The target is the plasmid stabilization system protein from Cyanophyceae.

Target sequence: MTVQFREKALMAYETMPSSQKNRVSKVIKQLDVDKSQSLKSDKLEDTDTWVVRVDPTVRLLFKKTDQGFLIIDIIDRKKEDYS

Starting nanobody, numbered sequentially along its chain: QVQLVESGGGLVQPGGSLRLSCAASGFPFSKYYMTWVRQAPGKGPEWIAVIFQQFSANRTDSTKGRFTISRDNAKNTLYLQMTSLKPEDTALYYCAKQKRLGAPLDYRGPGTQVTVSS

The predicted pose of the binder on its target:
Amino acid sequence: MTVQFREKALMAYETMPSSQKNRVSKVIKQLDVDKSQSLKSDKLEDTDTWVVRVDPTVRLLFKKTDQGFLIIDIIDRKKEDYS
Amino acid sequence: QVQLVESGGGLVQPGGSLRLSCAASGFPFSKYYMTWVRQAPGKGPEWIAVIFQQFSANRTDSTKGRFTISRDNAKNTLYLQMTSLKPEDTALYYCAKQKRLGAPLDYRGPGTQVTVSS
Repeated sequence: MTVQFREKALMAYETMPSSQKNRVSKVIKQLDVDKSQSLKSDKLEDTDTWVVRVDPTVRLLFKKTDQGFLIIDIIDRKKEDYS
Repeated sequence: QVQLVESGGGLVQPGGSLRLSCAASGFPFSKYYMTWVRQAPGKGPEWIAVIFQQFSANRTDSTKGRFTISRDNAKNTLYLQMTSLKPEDTALYYCAKQKRLGAPLDYRGPGTQVTVSS
């Protein structure tokens, strides 16, 4: 199954170090395999956006869709402070 | 030798569907970003969608929700599923490979014509 990204999220993925890319890919694969598993992700209050932790600083934001999920952003808390 | 050969274009009525294929050879297909681009007469190229492994992104708002990019790495084939076709979708559709999202296209195929008309 193909996982859809917003272009900004795919660009963020592209620019990550290889170790972070691997961890992000594993988290995405886990979300796809275990669709009923909500223990690893939290819904942001008053939104249709879900957040899952990739590592201590990196968060993956996504929306659930009819055909799976859409990755809307990948946030690195260190880079977030910089912007 | 790199080859990209598109197929599946043709004449279709508005509201119809088409599935484009892009057969790839001569490079490690699974390690490259693959892109669908379209070009209508008198217009510049329009980047529709990109895919790397199982990860895709739509790049053109007008086709969002109607066009779906996918790939089969075992068959070295890229696909574009097109639905709810409109006359504005009439264009030459071609696939291209690139090393990174921000890099220039390495190679493009000759394309397949899609014509949407009553």

All structures and binding effects here are computed predictions, not experimental measurements.

What does Leu101Trp do to the starting design? The binder's Leu101, in CDR3, rests against Leu10 and Met11 on a target helix. The mutation is predicted to diminish binding sharply. No reliable complex emerges, possibly because the broad indole ring cannot fit where leucine does.

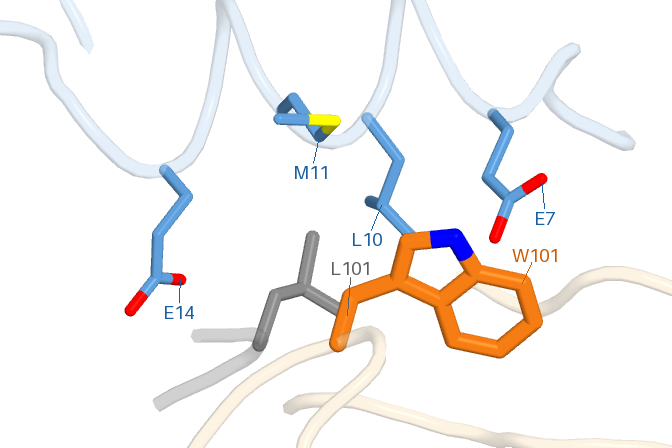
Leu101Trp is shown with the old side chain in gray, the new one in orange, and target Glu7, Leu10, Met11 and Glu14 in blue. These views use one predicted model apiece and draw its polar contacts as dashes; the description keeps to bonds found in a majority of the models.

How does Gln54Leu/Arg59His fare? In the binder's CDR2, Gln54 shares a backbone hydrogen bond with target Val3, while Arg59 lies against target Glu7 and forms a salt bridge with it. This candidate ranks far worse than the start, and its placement is uncertain. Shorter, mostly neutral histidine probably gives up the salt bridge, though either mutation could be responsible.

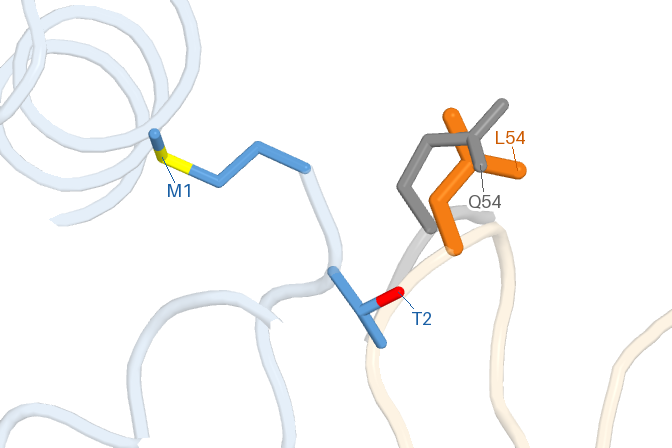
Gln54Leu appears beside target Met1 and Thr2.

What follows from Tyr33Val/Phe55Leu? The binder's Tyr33, in CDR1, touches and hydrogen-bonds to target Glu14, and its Phe55, in CDR2, nestles among target Phe5, Tyr13, Ser25 and Ile28. The result is a much poorer predicted binder than the start, with no dependable pose. Removing both rings plausibly costs a hydrogen bond and considerable hydrophobic contact.

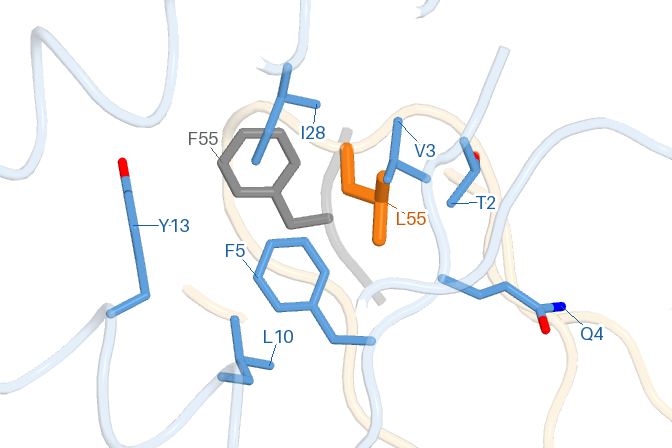
Phe55Leu is overlaid on the starting pose among target Phe5, Leu10, Tyr13 and Ile28.

Where does Gln54Asp/Ala57Leu rank? Binder Gln54 meets target Val3 through its backbone, and Ala57, also in CDR2, sits against target Phe5 and Glu7. The pair ranks far worse than the start. The complex is too uncertain to show whether the added negative charge, the added bulk or both are at fault.

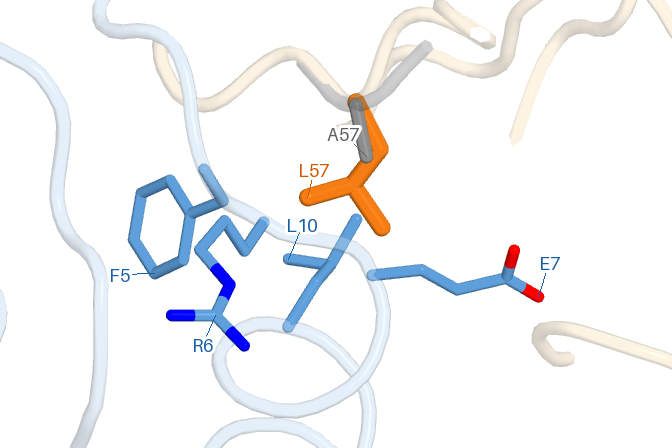
Ala57Leu is laid onto the starting pose near target Phe5, Arg6, Glu7 and Leu10.

What happens with Arg59Thr/Arg100Asn? Binder Arg59 pairs with target Glu7, whereas Arg100, in CDR3, only grazes target Glu14. This candidate is predicted to bind far worse than the start and finds no clear placement. Losing two positive charges beside these glutamates is a likely cause, although their shares cannot be separated.

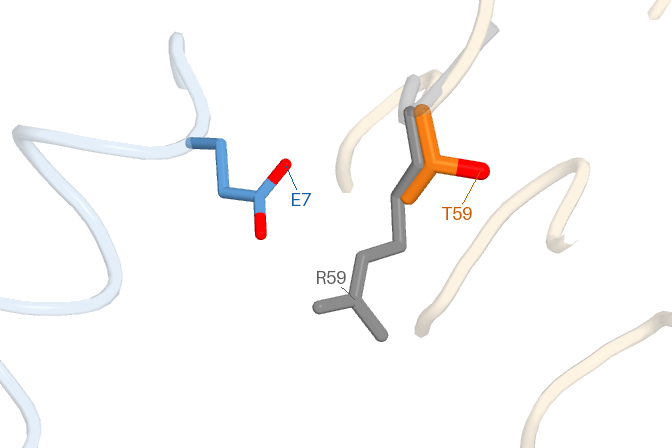
Arg59Thr is superimposed on the starting pose beside target Glu7.

How does Phe55Met compare with the start? The binder's ring contacts target Phe5, Tyr13, Ser25 and Ile28. Replacing it is predicted to diminish binding greatly and leaves the pose unresolved. Methionine is hydrophobic too, so this single mutation suggests that the patch favors a flat, rigid ring over a flexible chain.

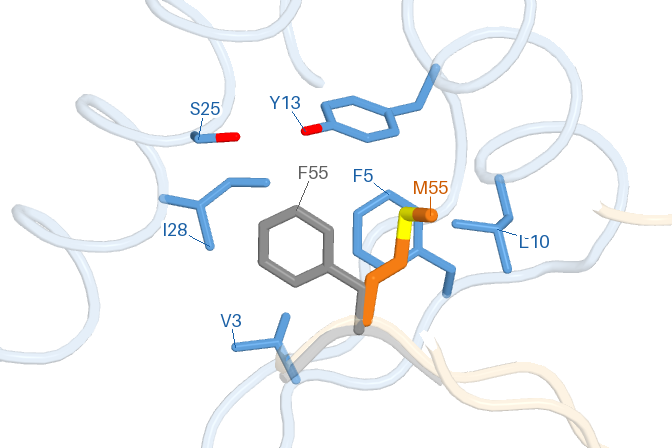
Phe55Met is overlaid on the starting pose with target Phe5, Tyr13, Ser25 and Ile28.

What is the effect of Arg100Tyr? The binder's arginine makes only glancing contact with target Glu14. The candidate ranks worse than the start, and its position on the target is unclear. So faint a contact hardly explains the decline, but opposite charges attract at a distance, and neutral tyrosine would forfeit that pull.

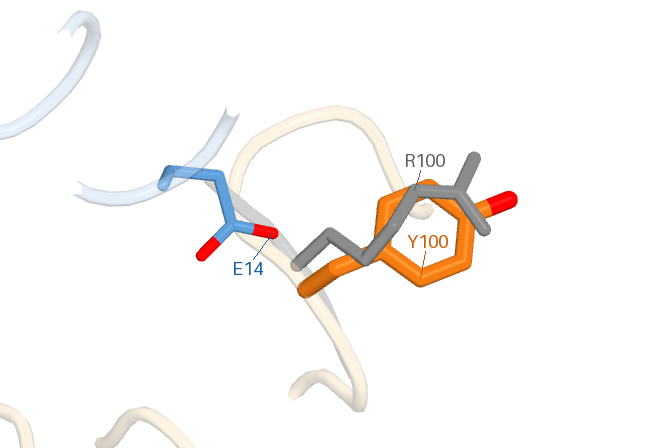
Arg100Tyr is laid onto the starting pose next to target Glu14.

How does Phe55Trp/Arg59Tyr turn out? Binder Phe55 occupies the patch around target Phe5 and Tyr13, and binder Arg59 offsets the charge of target Glu7. Together the mutations make a far poorer predicted binder than the start, without a trustworthy pose. Tryptophan may be too large, and tyrosine cannot form the salt bridge, but neither effect is isolated.

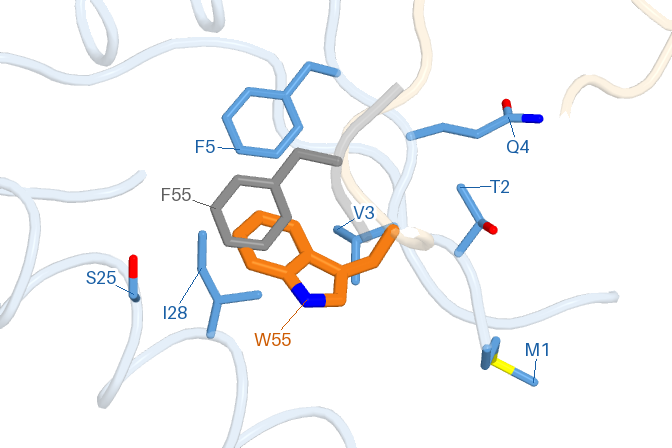
Phe55Trp is superimposed on the starting pose near target Val3, Phe5, Ser25 and Ile28.

What comes of Tyr33Arg/Phe55Ile? The binder's tyrosine hydrogen-bonds to target Glu14, while its phenylalanine lies against target Phe5, Tyr13, Ser25 and Ile28. The candidate is predicted to bind much worse than the start, and no convincing complex forms. Arginine could in principle pair with the glutamate, but that may not make up for two lost aromatic surfaces.

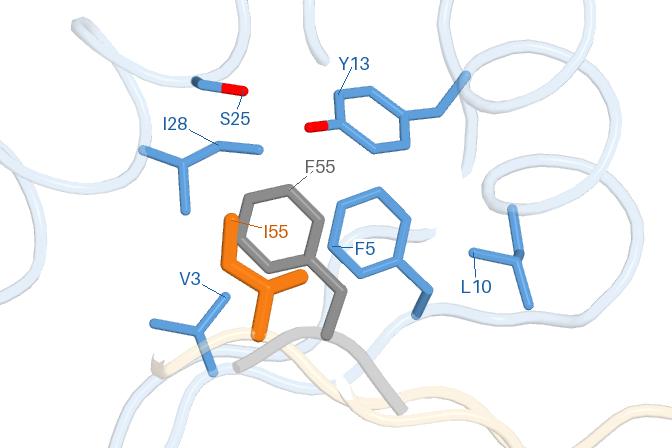
Phe55Ile is shown among target Phe5, Tyr13, Ser25 and Ile28.

What does Gln54Trp/Arg100Lys change? Binder Gln54 bonds to the backbone of target Val3, and binder Arg100 brushes target Glu14. Against the start, this candidate ranks far worse and lacks a reliable pose. Lysine keeps the charge and tryptophan could keep the backbone bond, so the original contacts offer no clear explanation.

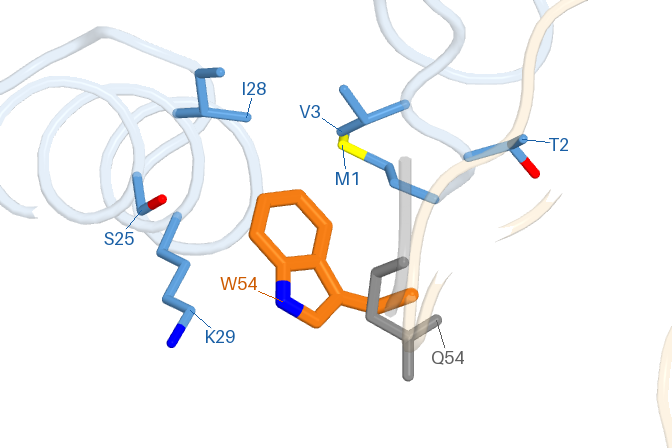
Gln54Trp appears with target Met1, Thr2, Val3, Ser25, Ile28 and Lys29.

How does the design respond to Asn58Ile? This CDR2 asparagine lightly touches target Gln4, Phe5 and Glu7. The mutation is predicted to diminish binding severely relative to the start, leaving the binder's placement in doubt. Those light contacts explain little, though a small polar residue may suit this location or support the loop's shape.

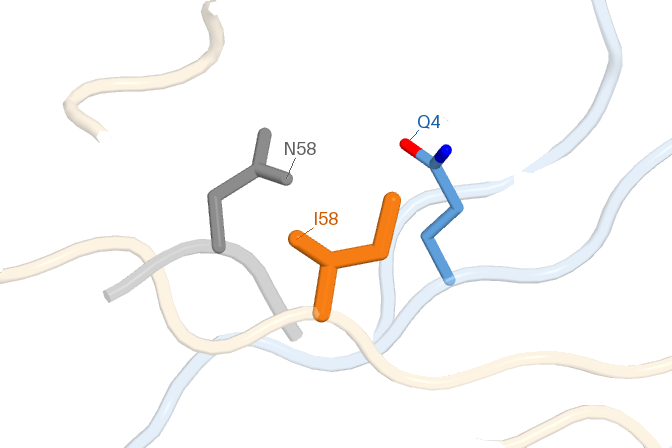
Asn58Ile is drawn beside target Gln4.

What does Ala57Leu do alone? The binder's alanine tucks against target Phe5 and Glu7. With leucine, the design is a far poorer predicted binder and has no settled pose. In this setting the loop may struggle to seat the extra bulk, which could also account for the Gln54Asp/Ala57Leu result. The start remains the best design so far.

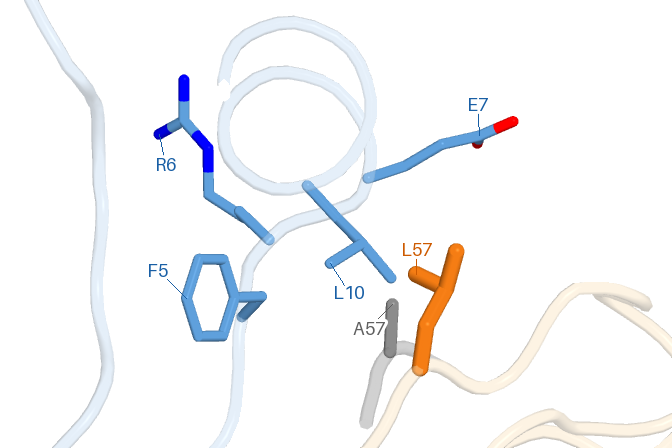
Ala57Leu is shown with target Phe5, Arg6, Glu7 and Leu10.

Where does Ser56Val rank? The binder's Ser56, in CDR2, forms backbone hydrogen bonds with target Val3 and Phe5. The candidate ranks better than the start and becomes the best design so far. Valine keeps those bonds and adds contact with target Thr2 and Gln4, while binder Tyr33 and Phe55 now press against target Leu10. Its β-branched side chain favors an extended backbone, so it may steady the strand-like pairing as well as cover more surface.

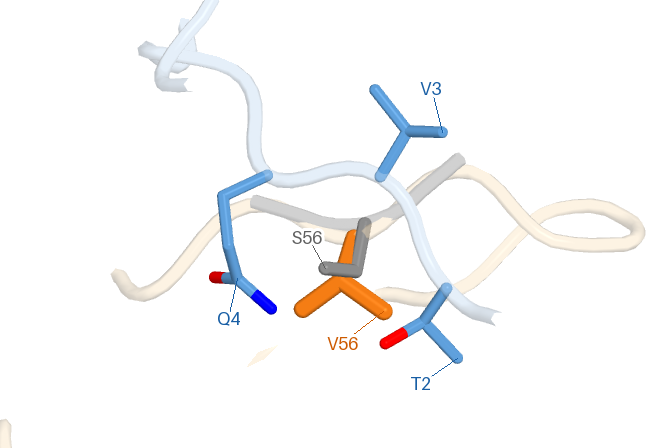
Ser56Val appears alongside target Thr2, Val3 and Gln4.

What does Ala57Leu do with Val56 in place? Here the binder's alanine only skims target Phe5, Arg6, Glu7 and Leu10. The candidate ranks about the same as the best design so far, and alanine is retained. Leucine settles against target Glu7 and Leu10, and binder Phe55 gains contact with target Ser25, but binder Arg59 loses its packing against Glu7. These changes may cancel out. The contrast with the earlier result suggests that Val56 helps the loop tolerate a larger neighbor.

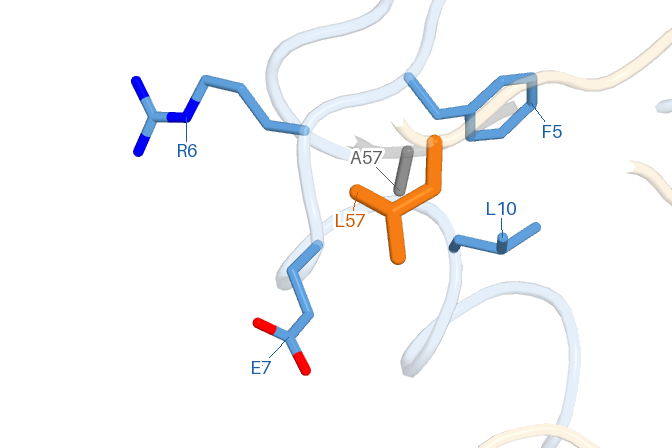
Ala57Leu is drawn near target Phe5, Arg6, Glu7 and Leu10.

How does Asn58Tyr fare? In the best design so far, binder Asn58 hydrogen-bonds to target Gln4. The candidate is predicted to bind far worse, and its pose cannot be trusted. As with isoleucine, a bulkier side chain lacking the amide seems ill suited here, so asparagine stays.

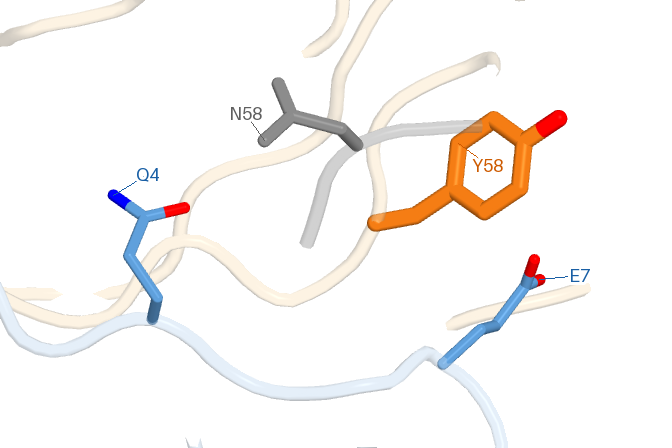
Asn58Tyr is overlaid on the earlier design's pose beside target Gln4 and Glu7.

What follows from Phe55Tyr/Gly102Arg? Binder Phe55 now lies among target Val3, Phe5, Leu10, Tyr13 and Ile28, while Gly102, in CDR3, scarcely reaches target Met11. The pair is predicted to boost binding greatly over the best design so far, and both mutations are carried forward. Tyr55 preserves the ring's contacts and adds a hydrogen bond to target Ser25. Arg102 forms a salt bridge with target Glu7 and lies along Met11, while binder Arg59 loses its packing against Glu7 but keeps its salt bridge. Both new polar interactions plausibly help, though neither mutation is tested alone.

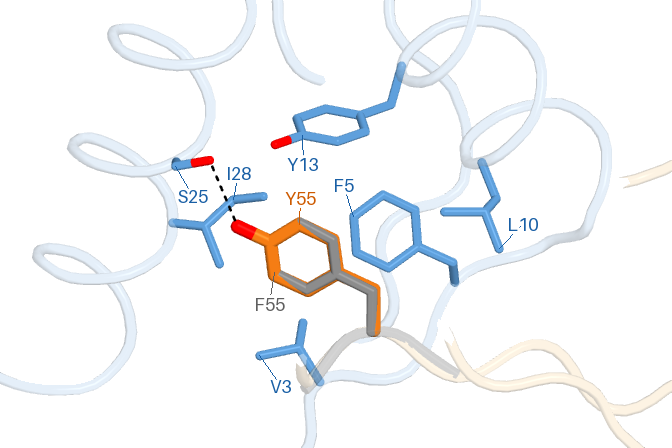
Phe55Tyr is shown among target Val3, Phe5, Leu10, Tyr13, Ser25 and Ile28.

What happens with Gln54Tyr/Leu101Val? Binder Gln54 pairs with the backbone of target Val3, while binder Leu101 contacts target Glu7, Leu10 and Met11 and hydrogen-bonds to Glu14 through its own backbone. This candidate is a poorer predicted binder than the best design so far and is set aside. Both hydrogen bonds survive. Tyr54 lies against target Thr2 and Val3, but binder Tyr55 loses contact with Val3, and Val101 trades packing against Glu7 for Glu14. Binder Asn58 also gains a hydrogen bond to target Gln4, and binder Arg102 adds packing against Glu7. These mixed changes do not clearly explain the decline, though competition for Val3 or valine's shorter reach may contribute.

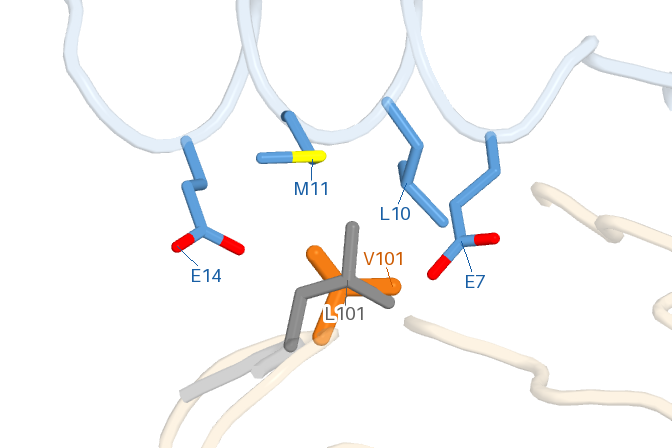
Leu101Val appears with target Glu7, Leu10, Met11 and Glu14.

The best design overall carries Ser56Val/Phe55Tyr/Gly102Arg. It ranks far better than the start, and its interface is predicted with moderate confidence.

Its sequence is: QVQLVESGGGLVQPGGSLRLSCAASGFPFSKYYMTWVRQAPGKGPEWIAVIFQQYVANRTDSTKGRFTISRDNAKNTLYLQMTSLKPEDTALYYCAKQKRLRAPLDYRGPGTQVTVSS

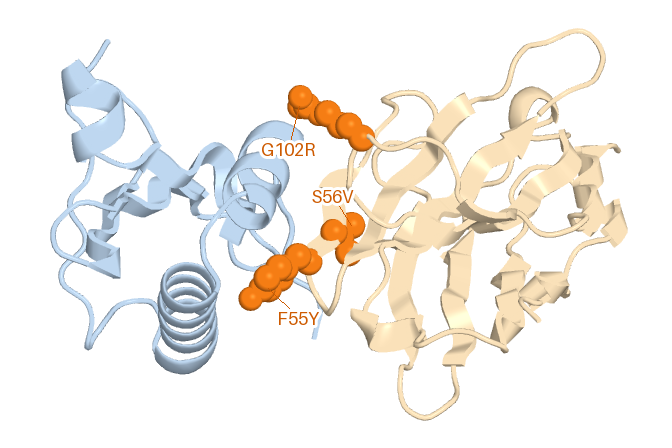
The whole final complex shows the target in pale blue and the binder in pale orange, with the side chains that differ from the start as orange spheres.

Against this target, the predictions favor a CDR2 whose backbone at positions 54 and 56 pairs with target Val3 and Phe5, with valine at 56 covering target Thr2 and Gln4. At binder position 55 they favor a six-membered aromatic ring in the hydrophobic patch, where tyrosine can also reach target Ser25. Along the target helix, the preferred design sets Tyr33 and Leu101 against Leu10 and its neighbors, and supplies positive charge from Arg59 and Arg102 for target Glu7 and from Arg100 for target Glu14.

The predictions disfavor methionine at binder position 55, isoleucine or tyrosine in place of Asn58, tyrosine at 100 and tryptophan at 101. Leucine at 57 is tolerated alongside Val56 but brings no clear gain. Keeping Tyr33, Gln54 and Arg59, and avoiding leucine, isoleucine or tryptophan at 55, also looks prudent, although that evidence comes only from paired mutations.